Q: A tryptophan sits on a helix beside a β-strand in the target, the Roadblock/LAMTOR2 domain-containing protein from Acidithiobacillus. How does this 68-residue minibinder engage that site?

Target: MRPLAGQGEEMDKSAACRQEARELMQRFPTVQGWALMSRDGIVMLAQLPPAVDEDLLGTLGAALISLSDRWAESRDACTTEYILLGDCRYRHLFLPAGGEGILALFLDVKGDWNSVVAASCMLAERMGQVLELA

Starting binder: MELAGKEFKSPEELAKYFEDDAKELFPNAEVKVRVLERNGKTYVLVTIEEDGFVQEHLFRVREEGEEN

Here is the predicted structure of the unmutated complex.
Amino acid sequence: MRPLAGQGEEMDKSAACRQEARELMQRFPTVQGWALMSRDGIVMLAQLPPAVDEDLLGTLGAALISLSDRWAESRDACTTEYILLGDCRYRHLFLPAGGEGILALFLDVKGDWNSVVAASCMLAERMGQVLELA
Amino acid sequence: MELAGKEFKSPEELAKYFEDDAKELFPNAEVKVRVLERNGKTYVLVTIEEDGFVQEHLFRVREEGEEN
Repeated sequence: MRPLAGQGEEMDKSAACRQEARELMQRFPTVQGWALMSRDGIVMLAQLPPAVDEDLLGTLGAALISLSDRWAESRDACTTEYILLGDCRYRHLFLPAGGEGILALFLDVKGDWNSVVAASCMLAERMGQVLELA
Repeated sequence: MELAGKEFKSPEELAKYFEDDAKELFPNAEVKVRVLERNGKTYVLVTIEEDGFVQEHLFRVREEGEEN
């Protein structure tokens, strides 16, 4: 992504997303990183811990949201709110960000991530709105 | 909503469909499905645990069927 294109209009959108994510991380130290990606798994914006494989994250997020959406569509009565994955080192939260995006959060396994879920949903909604303004 | 899918009489019936699907997809996993009410909205939470790996899928039940 080139932040200088359009004399700051593209930079304003990217900066808005980064600022809102920064505010989330400041309020909830358990959030160690984030990524905004397309439904095809291409990461568009991110602040990730150094050990995170961006391509793997994108592929995983896209696959999980696609599976969840298929589940929701087969029942025709509900929509995906989020997916949480947990292992011994990290917890990962994946949320729809509008119709075209996915927000992934990297959470500390030792932290109370439940308190961050509502704020994460709000961030994902906001980022999805920014994507639609393109 | 149109009949492309099935109408459910209750959130518990929907939860049962998710439970059956999850057990078929992950036959060796521990599967739990719960109906939750938060802020006037109904959710179905599907939790799948296998070999120390945990998945949670939260679905929001649509209101446009005049539910709650």

A: All structures and outcomes here are computed predictions, with no assay behind them. The binder's strand 3 pairs with the target's strand through backbone hydrogen bonds, while its helix 1 covers that tryptophan, W71, and nearby R75. Among the residues discussed, numbers up to 62 are the binder's and higher ones the target's. Each mutant is built on and compared with the template, the best design so far.

Q: What do F18→L and E56→R do? F18 in helix 1 touches the target's W71, R75 and C78, and E56 in strand 3 pairs with L84.

A: They are predicted to destabilize the complex greatly. R56 keeps its pairing, but L18 reaches only W71, and V54 loses its backbone bond to G86. New packing by F26 and I48 apparently cannot compensate.

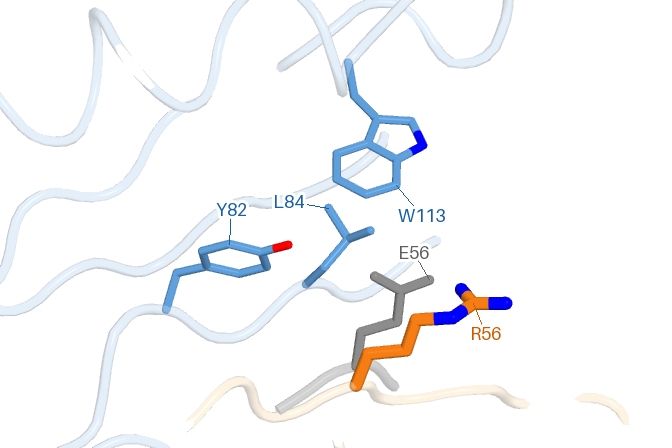
E56→R is shown with the old side chain in gray, the new in orange, and target Y82, L84 and W113 in blue. Here and below, any dashes link polar atoms that lie close in one sampled model; some don't hold up in repeat predictions, and the text doesn't count them.

Q: What about D21→L and R60→E? D21 in helix 1 touches W71 and forms a salt bridge with R75. R60 in strand 3 pairs with T79 and bridges to E81.

A: The calculation strongly disfavors them. No reliable pose emerges, perhaps because both salt bridges are removed and E60 would face another negative charge.

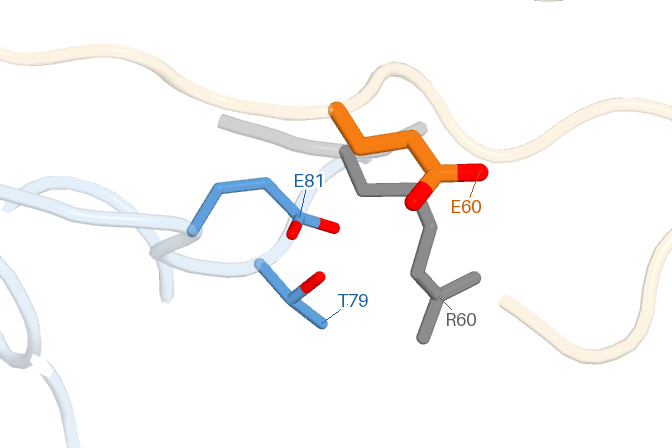
R60→E is shown with target T79 and E81.

Q: And L14→F with Y43→W? L14 in helix 1 lies against R75 and C78, and Y43 in strand 2 against E81.

A: Binding is predicted to be severely impaired. The binder cannot be placed with confidence, so crowding by the larger rings is only a guess.

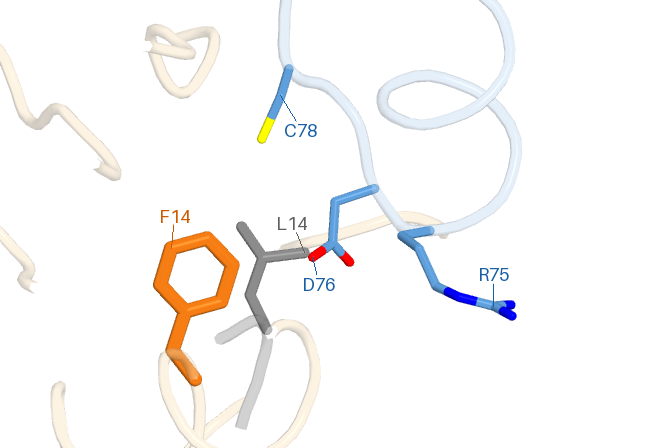
L14→F is shown with target R75, D76 and C78.

Q: A22 in helix 1 touches W71, and E56 rests on L84. How do A22→F and E56→W fare?

A: The modelled interaction gets much weaker. W56 adds contact with R91 and F22 touches W71, but the binder's H57 and F59 lose that tryptophan. The ring at 22 may displace them.

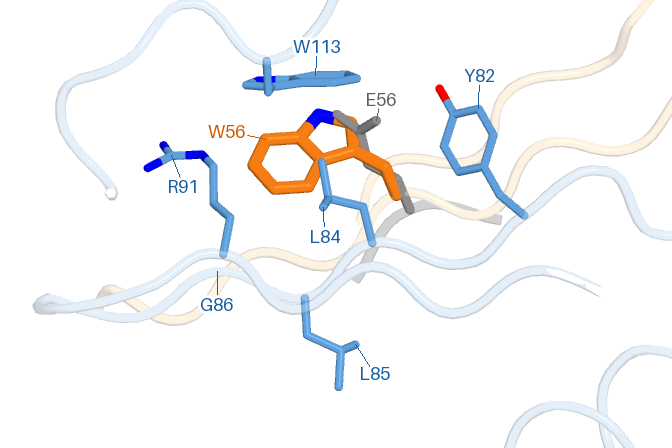
E56→W is shown with target Y82, L84, R91 and W113.

Q: Suppose L14→F, beside R75 and C78, comes with V54→S, where strand 3 pairs with G86?

A: That is computed to be highly unfavorable. S54 adds a hydrogen bond to the G86 backbone, while F14 keeps C78 but loses R75. The ring may fit poorly, and serine generally suits strands less than valine does.

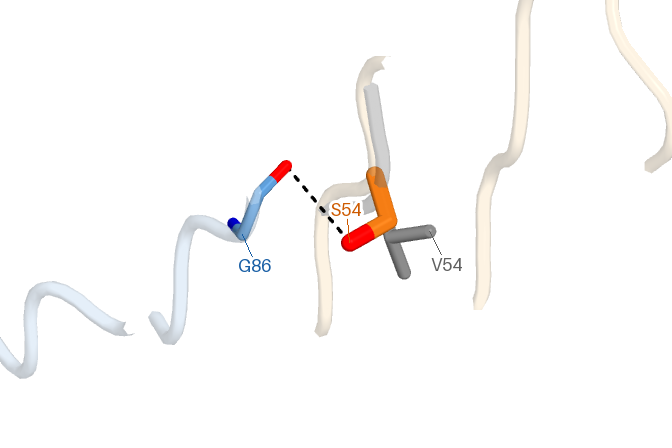
V54→S is shown with target G86.

Q: What of M1→H and Y43→K? The terminal M1 touches D76, and Y43 touches E81.

A: Predicted binding is about unchanged, so the template stays. K43 forms a salt bridge with E81 and E56 gains a hydrogen bond to Y82, while H1 has no lasting contact. Gains and losses may cancel.

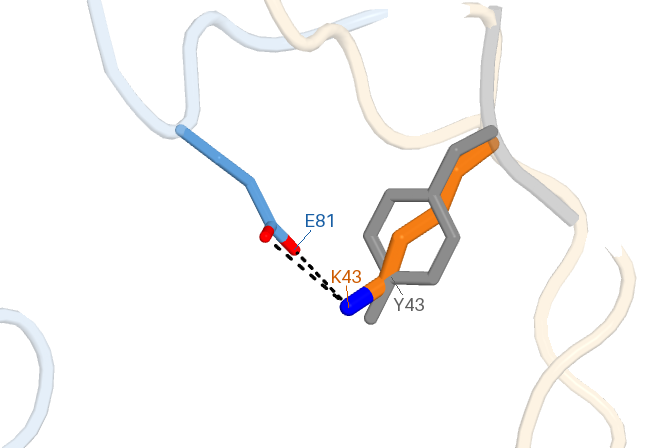
Y43→K is shown with target E81.

Q: In helix 1, D21 meets W71 and R75, while L25 has no consistent target contact. What follows from D21→E and L25→A?

A: The calculation is roughly indifferent, and neither is kept. E21 touches W71 without the salt bridge, A25 grazes W71, F18 loses R75, and F26 gains L67. The bridge itself seems dispensable here.

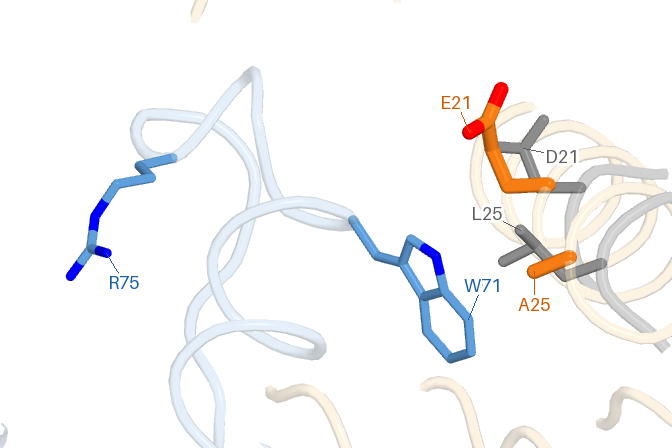
D21→E and L25→A are shown with target W71 and R75.

Q: How about F59→Q and R60→H in strand 3? F59 nestles among W71, A72 and C78, and R60 engages T79 and E81.

A: A large destabilization is predicted, with no dependable pose. Glutamine would put a polar group in a hydrophobic patch, and histidine would probably forfeit the salt bridge.

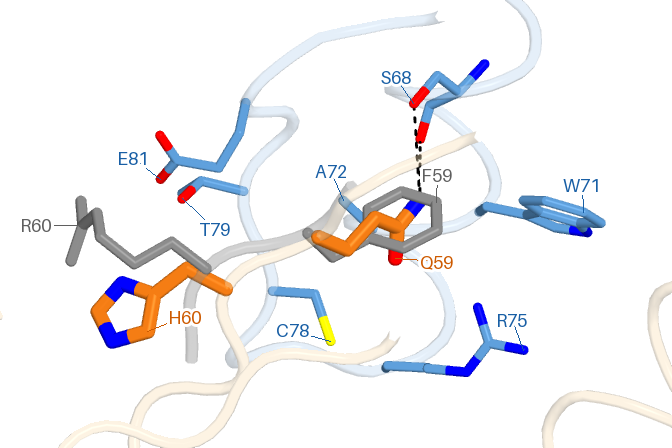
F59→Q and R60→H are shown with target W71, A72, C78, T79 and E81.

Q: And F59→Q in that same patch with V61→G, whose valine only brushes A77 and C78?

A: This is heavily disfavored by the calculation, again without a trustworthy pose. The shared loss of F59 is a likely cause, though glycine could also loosen the strand.

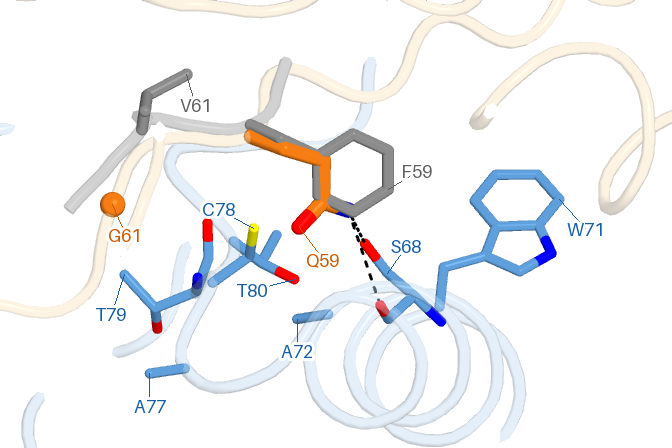
F59→Q and V61→G are shown with target W71, A72, A77 and C78.

Q: Q55 in strand 3 touches L85. R62, in the following loop, pairs with A77 and touches C78. What do Q55→L and R62→K do?

A: They are predicted to improve binding, and this mutant becomes the template. K62 keeps those contacts and adds T79 and a salt bridge with D76. L55 lightly meets L64, I83, L84 and L85, and H57 gains a hydrogen bond to S68. Either the new charge pair or leucine's match to nonpolar surroundings could be responsible.

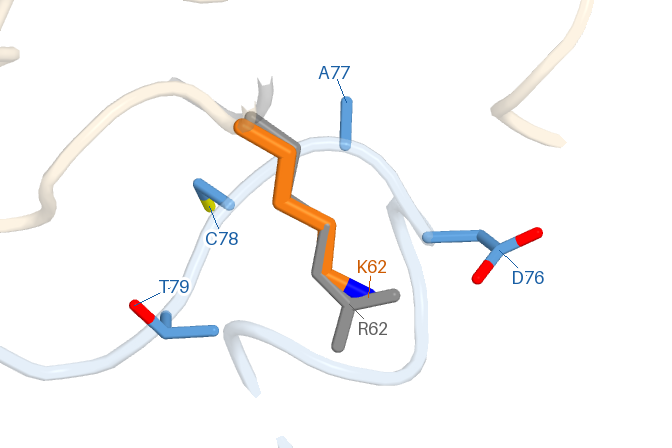
R62→K is shown with target D76, A77, C78 and T79.

Q: What happens with F18→V and D21→F, where both original residues contact W71 and R75?

A: The modelled interaction becomes far weaker. F21 touches W71, but V18 loses regular target contact, L14 loses R75, and F59 loses A72. Valine seems too short, and new polar contacts from H57 and R60 apparently do not offset the losses.

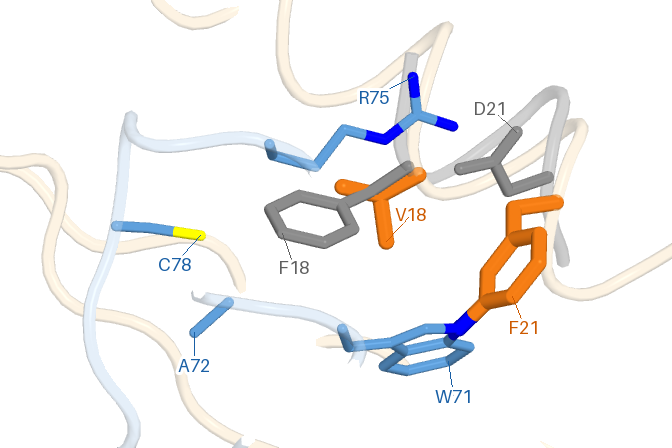
D21→F and F18→V are shown with target W71, A72, R75 and C78.

Q: And A4→W with V46→M? The loop residue A4 grazes S74, and V46 in strand 2 touches W71.

A: They are computed to be about neutral, leaving the template in place. W4 finds no stable partner and M46 still touches W71. L14, F18 and D21 lose their R75 contacts while R60 regains its bridge to E81, possibly an even trade.

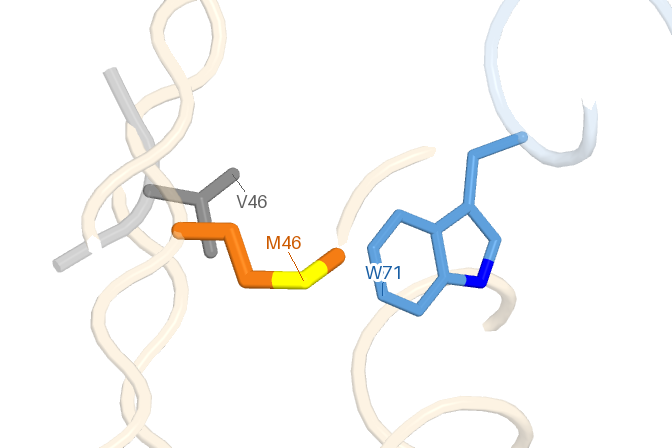
V46→M is shown with target W71.

Q: In strand 3, F53 touches L85, and L58 pairs with and lies against E81 and Y82. What about F53→I and L58→F?

A: The calculation favors them, and both join the template. I53 skims L85, G86 and D87, F58 keeps the leucine's contacts, and R60 recovers its salt bridge with E81. An aromatic ring may cover Y82 better, and isoleucine suits strands, but their effects cannot be separated.

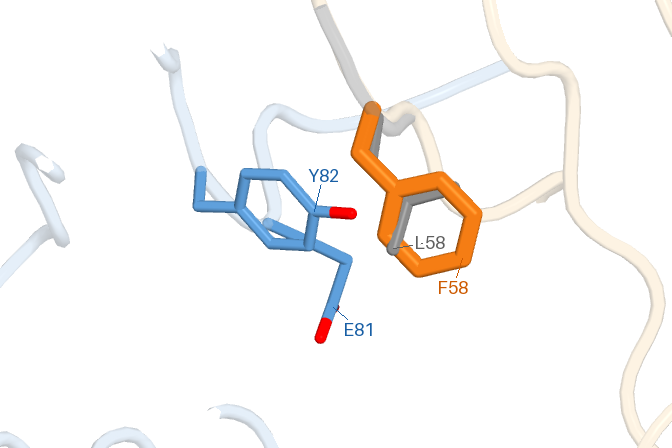
L58→F is shown with target E81 and Y82.

Q: How does this template take F18→L and E56→L? F18 spans W71, R75 and C78, and E56 pairs with L84.

A: The pair is predicted to impair binding greatly. L56 keeps the pairing and L55 gains L64, but L18 retains only W71, and R60 loses a hydrogen bond to T79. Shrinking position 18 again seems to leave a gap.

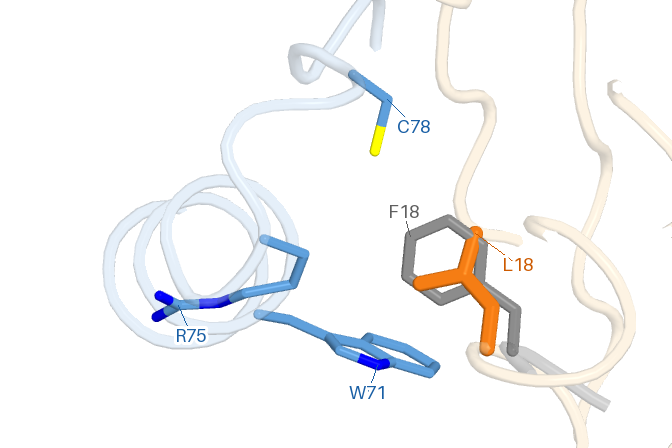
F18→L is shown with target W71, R75 and C78.

Q: What if E56→L, opposite L84, comes instead with E7→K, at a loop position lacking persistent target contact?

A: The modelled interaction gets weaker. K7 stays unengaged, L56 reaches W113 and I53 settles against D87, but L14 loses R75, F59 loses C78, and R60 loses a hydrogen bond to T79. The milder decline suggests that F18→L contributes to the previous one.

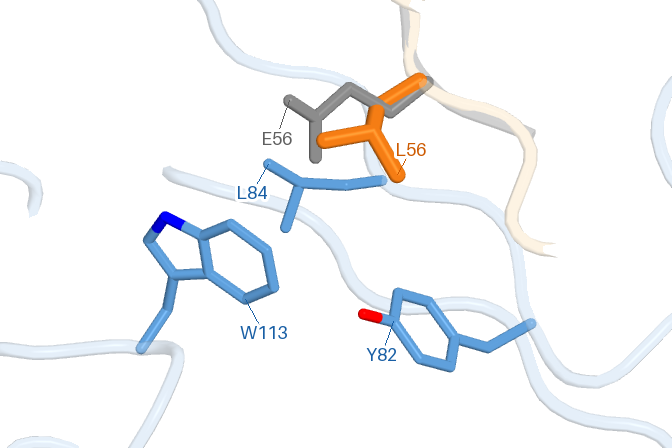
E56→L is shown with target Y82, L84 and W113.

Q: L14 now touches R75, A77 and C78, and L55 touches L85. What comes of L14→I and L55→A?

A: They are computed to be very unfavorable. I14 keeps only A77, and A55 hardly reaches L84 and L85. Thinner packing at both positions is the likely reason.

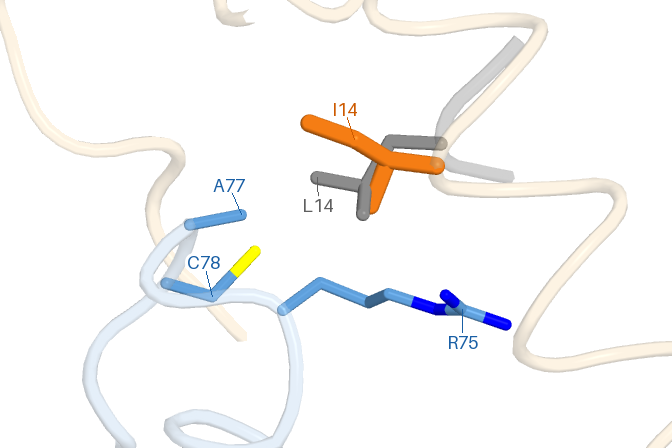
L14→I is shown with target R75, A77 and C78.

Q: And D21→I with G52→Y? D21 now hydrogen-bonds to W71 besides bridging to R75, and the loop residue G52 brushes G86, D87 and C88.

A: The complex is predicted to be much less stable, and no convincing pose appears. Isoleucine cannot make those polar contacts, and tyrosine may strain a loop suited to glycine.

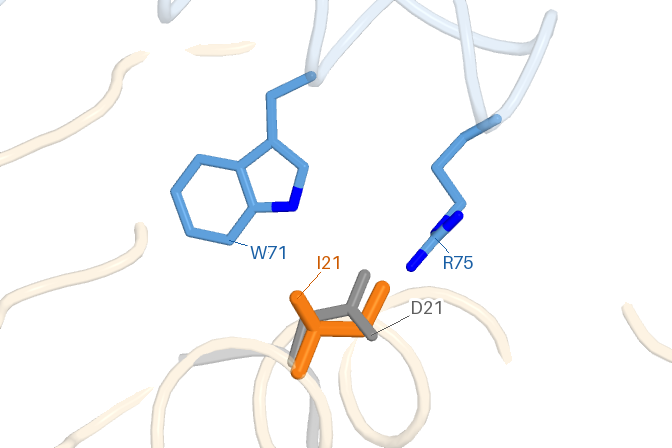
D21→I, laid onto the template's pose, is shown with target W71 and R75.

Q: What about V46→M and F59→N? V46 grazes W71, and F59 contacts W71, A72 and C78.

A: The calculation disfavors them by a wide margin. M46 touches W71, while N59 keeps C78 and hydrogen-bonds to T80 but leaves W71 and A72. D21 switches its salt bridge from R75 to R70, suggesting a shifted helix. Since V46→M is tolerated in an earlier mutant, the missing ring is the likelier cause.

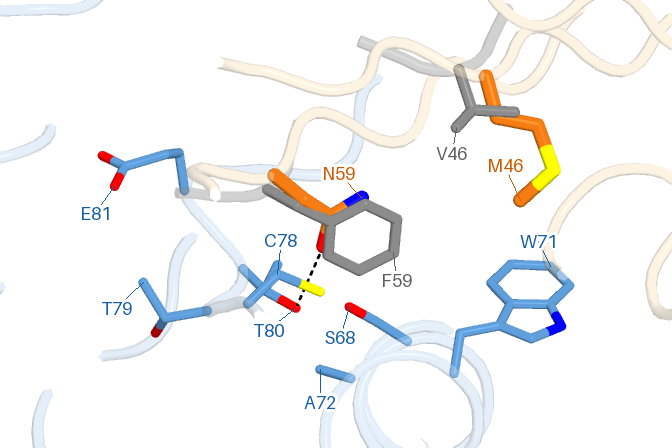
F59→N and V46→M are shown with target W71, A72, C78 and T80.

Q: Which design comes out best overall?

A: The template carrying F53→I, Q55→L, L58→F and R62→K, which is predicted to bind better than the start and has a confidently modelled interface.

Its sequence: MELAGKEFKSPEELAKYFEDDAKELFPNAEVKVRVLERNGKTYVLVTIEEDGIVLEHFFRVKEEGEEN

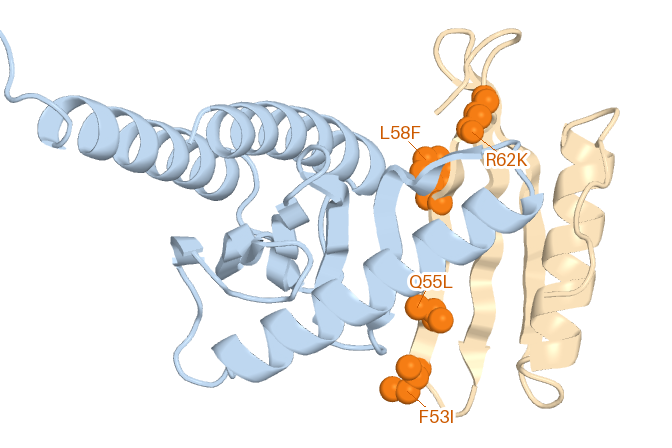
The final complex is shown with the target in pale blue, the binder in pale orange, and side chains that differ from the start as orange spheres.

Q: What does this target want from a binder?

A: The predictions favor a strand that pairs with the target's backbone from A77 to G86, plus hydrophobic cover around W71, R75 and C78 from the binder's L14, F18 and F59. Beside W71, they favor a small residue at 22 and an acidic one at 21. Along the strand, the preferred design has leucine at 55 against L85, H57 bonded to S68, an aromatic ring at 58 against Y82, and positive charges at 60 and 62 for E81 and D76.

Because the mutations come in pairs, single-position rules remain inferences. Still, the calculation disfavors mutants that shrink 18, make 59 polar, make 21 hydrophobic, enlarge 22, or replace L14, E56 or R60, even when they gain contacts elsewhere.